The target is a WYL domain-containing protein from Eubacteriales.

Target sequence: MISSEIIKVLSDAIKLRKSVVLKYDRPGDNAKGERIGYPHALYVHTSTNNILFDLFQIQGDSSKPLVAGGDWRQFDVKYVTSIWIKGDIFNVQNGYN

Starting nanobody (VHH), numbered sequentially along the chain: QVQLVETGGGLVQAGGSLRLSCAASGNISSIYNMGWFRQAPGKQRELVAAINRNGNTYYADSVKGRFTISRDNTKGSVYLQMNSLKPEDTAVYYCAASLSIAYLDEYDYWGRGTQVTVSS

Modelled complex:
Amino acid sequence: MISSEIIKVLSDAIKLRKSVVLKYDRPGDNAKGERIGYPHALYVHTSTNNILFDLFQIQGDSSKPLVAGGDWRQFDVKYVTSIWIKGDIFNVQNGYN
Amino acid sequence: QVQLVETGGGLVQAGGSLRLSCAASGNISSIYNMGWFRQAPGKQRELVAAINRNGNTYYADSVKGRFTISRDNTKGSVYLQMNSLKPEDTAVYYCAASLSIAYLDEYDYWGRGTQVTVSS
């Protein structure tokens, strides 16, 4: 996926309060598998102009083990290789599922 | 308009394999995502696998390592290779196509389905 597509997906997921599943392939990281969480913010880092986002990661691969219930992670969009809107596991609209 | 036609369903013994095919016709250039869903009697329809234009895939946990989704963007075709089949894989399998990027659960077009039956 290209960065403009990833930015659109993150923006939609934040606006709709939906979970995502993503893969992150940063050079030097060993954790290249799927990550599941709730994106909360998408912003430009003022000193680097990198596009970053904050994910509350609840499941999946991580270079540092997640605590129970999840952890905050910051990611650079340019290292995201894939992202899907998975939905909200705790979404009240889907309570009858 | 997009039309989807599934083929390759049938009866197979547990531990066997099947390959499902889905042919898309019409305005196939507008399709972002393709996926396979399944519905067993008395159950809700569930996502099995999805693939985007770039070849990025998603699999349900119940099929990871056994099923492989693939796509031919030029033909507008999607495939599901199903290995190590179990009786709980018995369902009608539906091909689906989405005009929206990256949504696992939002599909605009659906095939009529193909029956897969796995005998013990």

All structures and binding outcomes here are computed predictions, and none has been tested experimentally.

## Design 1: A50F/I51L

In the binder's CDR2, A50 rests against target W84, which I51 only grazes. In terms of predicted binding, A50F/I51L makes the binder far inferior to the starting design, which remains the incumbent. The model finds no reliable placement for the variant. A phenyl ring may not fit where a methyl group sat, though the two mutations are not tested separately.

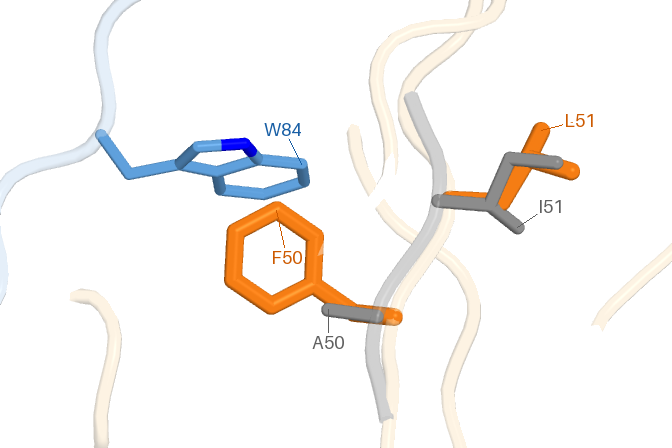
A50F/I51L overlaid on the incumbent's pose near target W84, with old side chains gray, new ones orange and target residues blue. These views use one predicted model apiece and draw its polar contacts as dashes; only those that persist from model to model count as bonds in the text.

## Design 2: E106L

Binder E106, in CDR3, forms a salt bridge with target K18. Per the model, E106L probably leaves recognition of the target intact, and the incumbent stays. L106 has no lasting contact, some binder contacts around target W84 shift, and binder Y58 loses its hydrogen bond to target K86. The salt bridge appears dispensable.

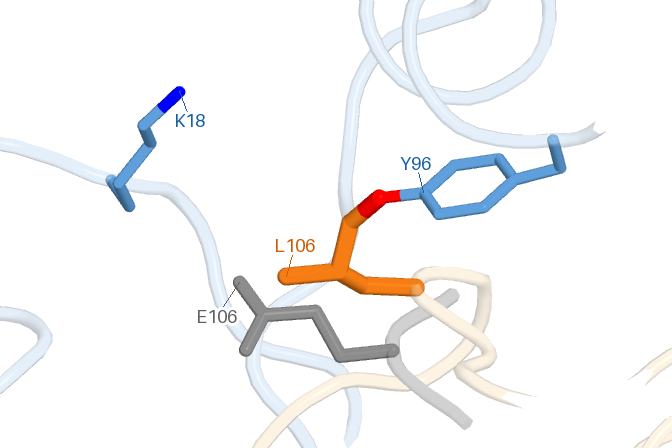
E106L with target K18 and Y96.

## Design 3: Y58T/I101T

Binder Y58, in CDR2, lies against target V21 and W84 and hydrogen-bonds to K86. Binder I101, in CDR3, touches target M1, E5 and V9. When introduced into this binder, Y58T/I101T is predicted to impair binding severely. No dependable complex emerges, perhaps because the small, polar threonines remove packing from two patches at once.

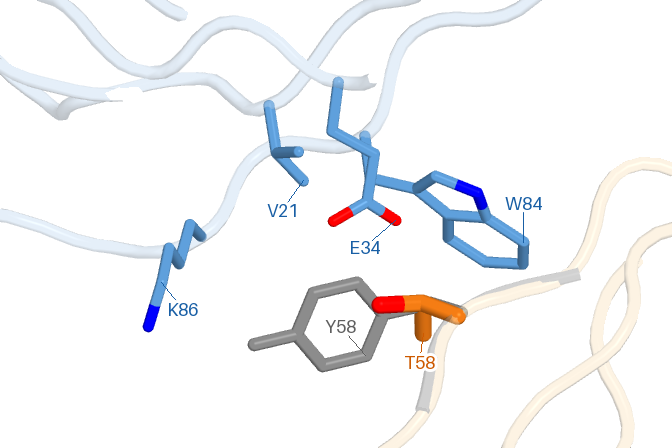
Y58T overlaid on the incumbent's pose, with target V21, E34, W84 and K86.

## Design 4: Y58M

Binder Y58, the ring against target V21 and W84, now changes alone. For binding the target, Y58M is expected to make the binder inferior to the incumbent. M58 still reaches both residues and adds target E34, but binder N33 and A50 leave target W84, and binder Y103 loses its hydrogen bond to target D12. A flexible chain probably supports this patch less well than a flat ring.

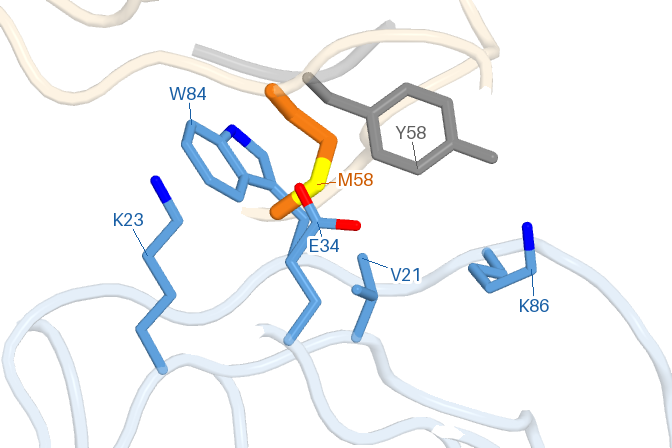
Y58M with target V21, K23, E34, W84 and K86.

## Design 5: I101S

Binder I101 covers target M1 and the helical residues E5 and V9. According to the model, I101S probably impairs recognition. S101 holds no stable contact, binder Y58 loses target W84 and K86, and binder Y103 loses target D12. Serine seems too small and polar to anchor CDR3 on the helix.

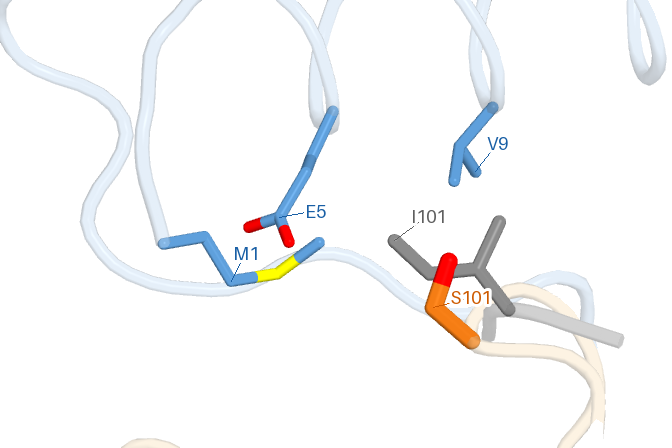
I101S with target M1, E5 and V9.

## Design 6: N54I/Y103T

Binder N54, in CDR2, only brushes target M1, I2 and E5. Binder Y103, in CDR3, hydrogen-bonds to target D12 and leans on L16 and I85. In this binder, N54I/Y103T greatly impairs predicted binding. The variant cannot be placed with confidence. Losing the ring at 103 is a plausible cause, but N54I may contribute.

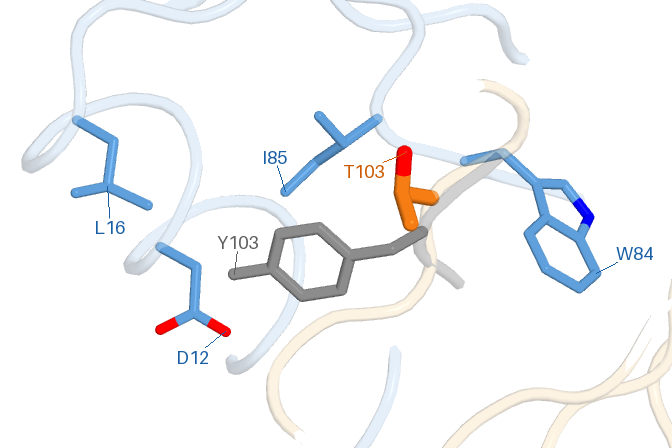
Y103T with target D12, L16, W84 and I85.

## Design 7: N54G/N56L

Binder N54 skims the target's N-terminus, and its CDR2 neighbor N56 sits against target S82. In terms of modeled binding, N54G/N56L leaves the binder far inferior to the incumbent. There is no trustworthy pose, so contacts cannot explain the result.

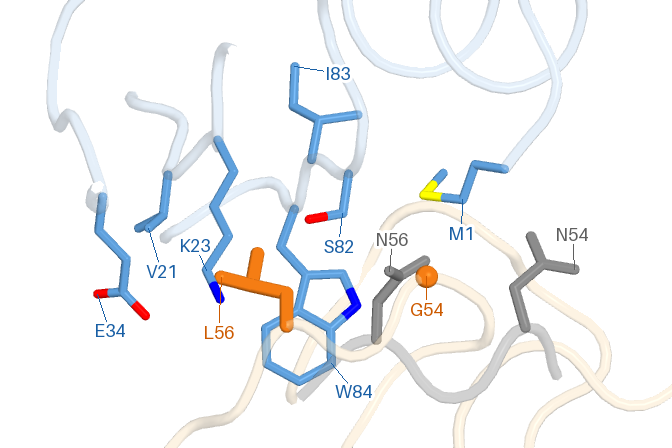
N54G/N56L with target M1, V21, K23, E34, S82, I83 and W84.

## Design 8: N56V/Y103W

Binder N56 touches target S82, while binder Y103 meets target D12, L16 and I85. Per the model, N56V/Y103W probably weakens recognition, so the starting design is still the incumbent. V56 adds target W84, and W103 trades the bond to target D12 for contact with K18. Binder R53 gains a salt bridge to target E5, while binder I101 loses target M1. The bulky indole may displace CDR3, although the valine could also be responsible.

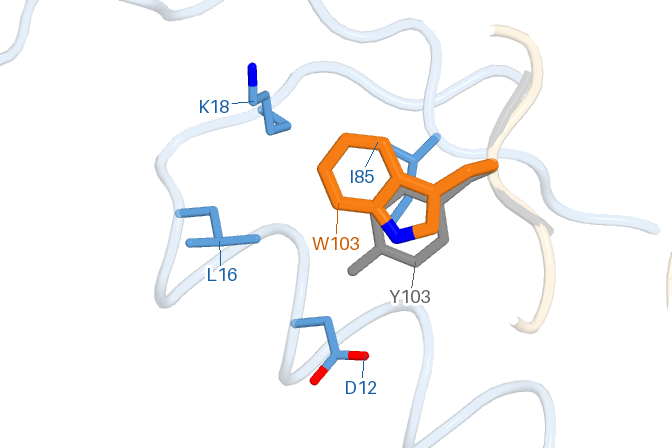
Y103W with target D12, L16, K18 and I85.

## Design 9: I101F

Binder I101 lies over target M1, E5 and V9. When introduced into this binder, I101F is predicted to improve binding, and this design becomes the incumbent. F101 spans target E5, K8 and V9, and its broad ring probably covers the helix better, including the nonpolar stems of the charged side chains.

CDR2 also adjusts: N54 hydrogen-bonds to the backbone of target M1, the T57 backbone bonds to target K23, and Y58 meets target E34 while losing its bond to K86. Binder N33 and A50 ease away from target W84.

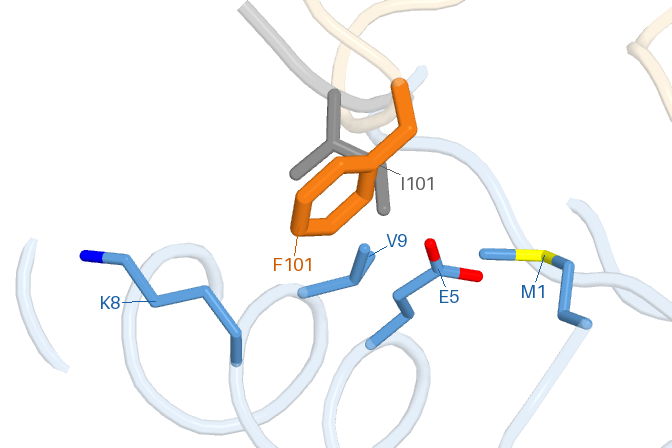
I101F with target M1, E5, K8 and V9.

## Design 10: N54Y/Y103F

In the incumbent, binder N54 bonds to the backbone of target M1, and binder Y103 rests on target I85. In terms of predicted binding, N54Y/Y103F makes the binder superior to the incumbent, and both mutations carry forward alongside I101F. Y54 lies against target M1 and E5 and hydrogen-bonds to E5, while F103 touches target L16 and I85. The tyrosine may cover more of the N-terminus, and phenylalanine suits a nonpolar patch, but their contributions cannot be separated.

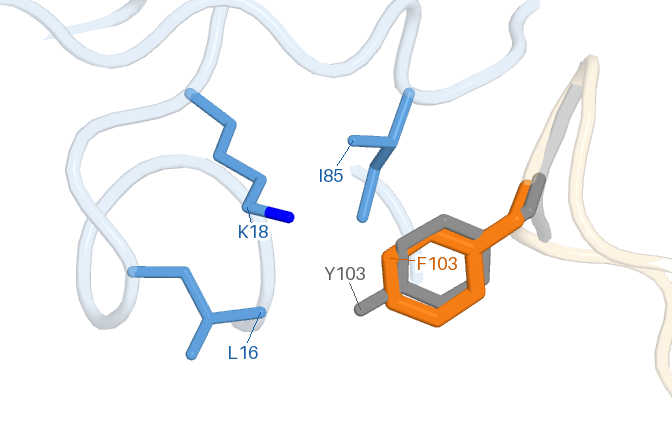
Y103F with target L16, K18 and I85.

## Design 11: Y58F

Binder Y58 now contacts target V21, E34 and W84. The model suggests that Y58F leaves recognition about the same, and the incumbent keeps its tyrosine. F58 touches the same residues, so the ring probably matters more than the hydroxyl.

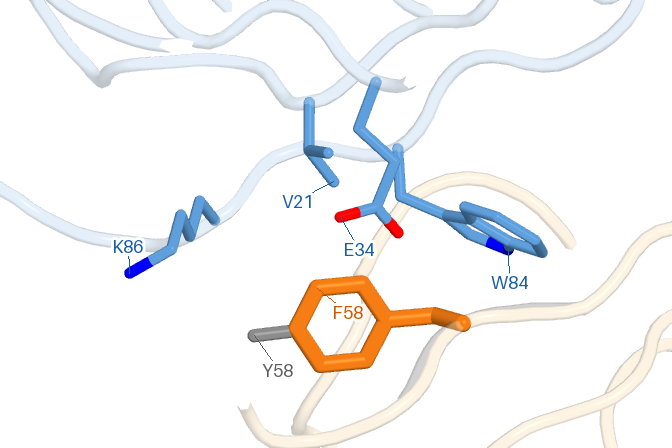
Y58F with target V21, E34, W84 and K86.

## Design 12: Y32I/L104K

Binder Y32, in CDR1, scarcely reaches target E5. Binder L104, in CDR3, nestles against target W84 and K86 and makes a backbone-to-backbone hydrogen bond with I85. Introducing Y32I/L104K is expected to impair binding severely. The model settles on no convincing complex. Lysine would bring a positive charge into a packed site beside target K86, a likely cost, though Y32I is not ruled out.

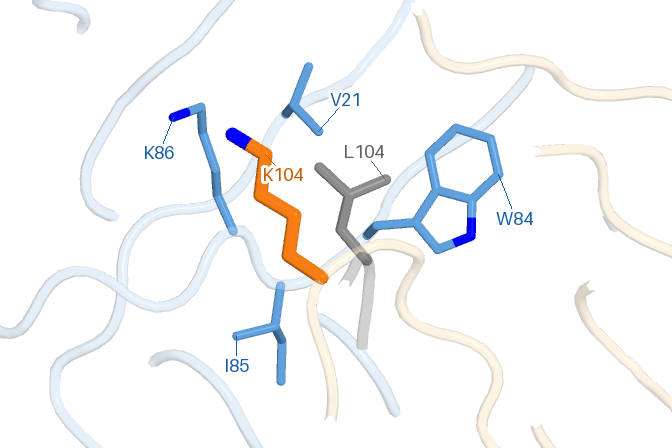
L104K overlaid on the incumbent's pose, with target V21, W84, I85 and K86.

## Design 13: N33G/F103W

Binder N33, in CDR1, lightly touches target W84, and binder F103 sits on target L16 and I85. As far as computed binding goes, N33G/F103W makes the binder far inferior to the incumbent. Its position on the target is uncertain. Both designs with W103 lose ground, which hints at a size limit, but each has a second mutation, and glycine may loosen CDR1 here.

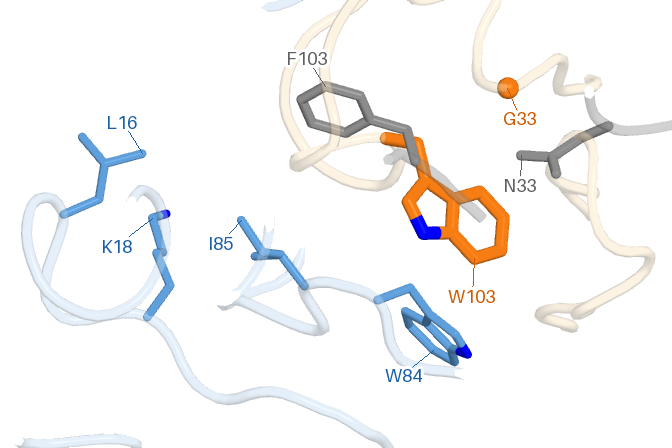
N33G/F103W with target L16, K18, W84 and I85.

## Design 14: F101I/E106N

Binder F101 covers target E5, K8 and V9, whereas binder E106 no longer has a persistent partner. Per the model, F101I/E106N probably impairs recognition. I101 regains target M1 but gives up K8, and N106 stays unengaged. The reversion is the likelier cause, since I101F alone helps in design 9 and replacing E106 is neutral in design 2.

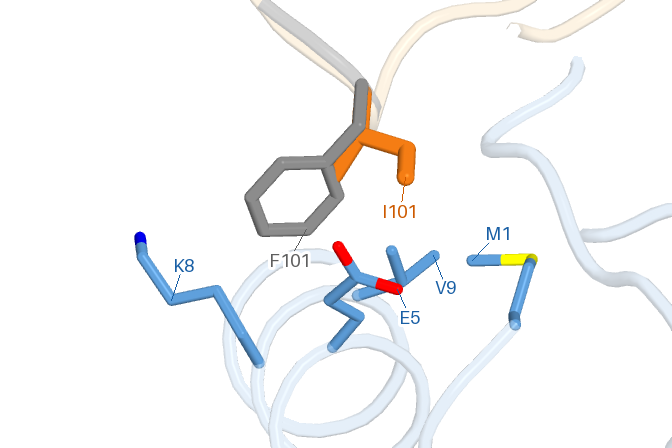
F101I with target M1, E5, K8 and V9.

## Design 15: Y58H/A102I

Binder Y58 lies against target V21, E34 and W84, and binder A102, in CDR3, pairs its backbone with that of target I85. When introduced together, Y58H/A102I improves predicted binding, and this design becomes the incumbent. H58 loses target V21, keeps E34 and W84, and adds a hydrogen bond to E34. I102 retains the backbone bond and adds packing against target K8 and I85. The polar ring, the larger aliphatic side chain or both could explain the gain.

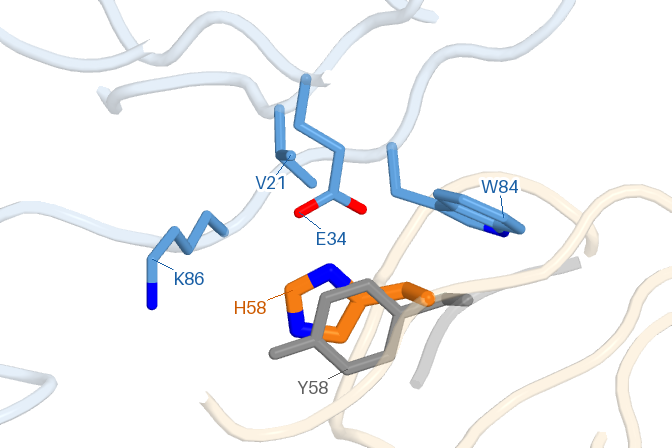
Y58H with target V21, E34, W84 and K86.

## Design 16: L104Y

Binder L104 fits against target W84 and K86, with its backbone bonded to I85. In terms of binding the target, L104Y is predicted to make the binder far inferior to the incumbent. Y104 touches target V21, W84, I85 and K86, and binder I102 gains target V9, but the backbone bond from 104 disappears. The larger ring probably pries CDR3 off the target strand, a loss the extra packing does not offset.

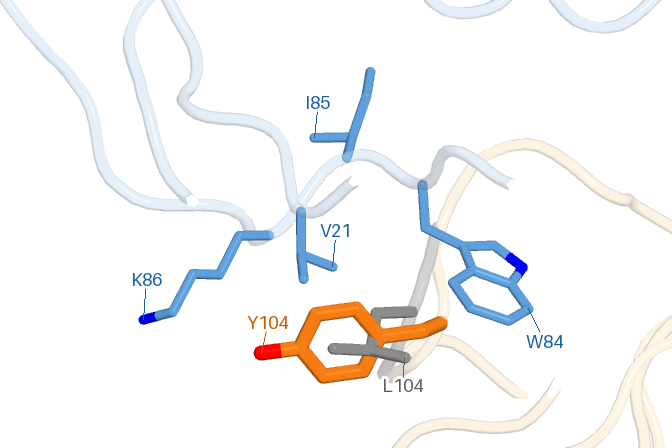
L104Y with target V21, W84, I85 and K86.

## Final design

The best overall is design 15, which carries N54Y/Y58H/I101F/A102I/Y103F. It is predicted to bind far better than the starting nanobody, and its interface is modeled with confidence.

Final sequence: QVQLVETGGGLVQAGGSLRLSCAASGNISSIYNMGWFRQAPGKQRELVAAINRYGNTHYADSVKGRFTISRDNTKGSVYLQMNSLKPEDTAVYYCAASLSFIFLDEYDYWGRGTQVTVSS

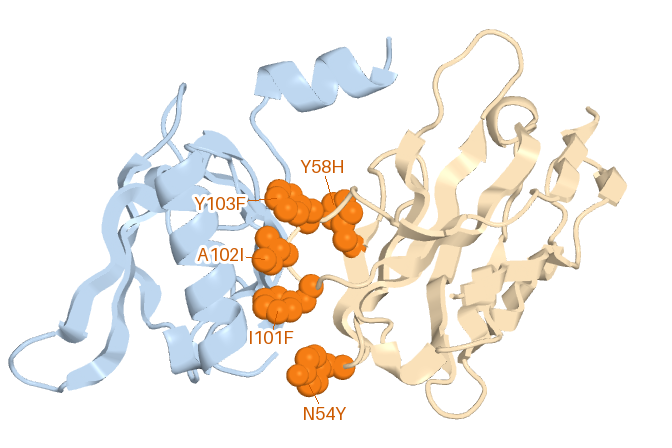
The final complex, with the target pale blue, the binder pale orange and side chains that differ from the start as orange spheres.

## What this target wants

The predictions favor a CDR3 whose backbone pairs with target I85 at binder positions 102 and 104, surrounded by hydrophobic side chains of suitable size. Phenylalanine at 101, against the target helix, is the one gain isolated by a single mutation. Leucine is preferred at 104, beside target W84 and K86. Isoleucine at 102 and phenylalanine at 103 are also favored, each as half of a pair.

In CDR2, the predictions favor a ring at 58 against target W84 and E34. Tyrosine and phenylalanine are about equal, and histidine adds a hydrogen bond in the best design. Tyrosine at 54, tested only in a pair, reaches target M1 and E5. Binder N33 and N52 on target W84, N56 on target S82, T57 on target K23 and the framework K64 salt bridge to target E34 complete the interface, while the charge at binder 106 appears unnecessary.

The predictions disfavor a small polar residue at 101, methionine at 58 and tyrosine at 104. With less certainty, paired mutations also argue against lysine at 104, threonine or tryptophan at 103, aliphatic residues at 56 and bulk at 50.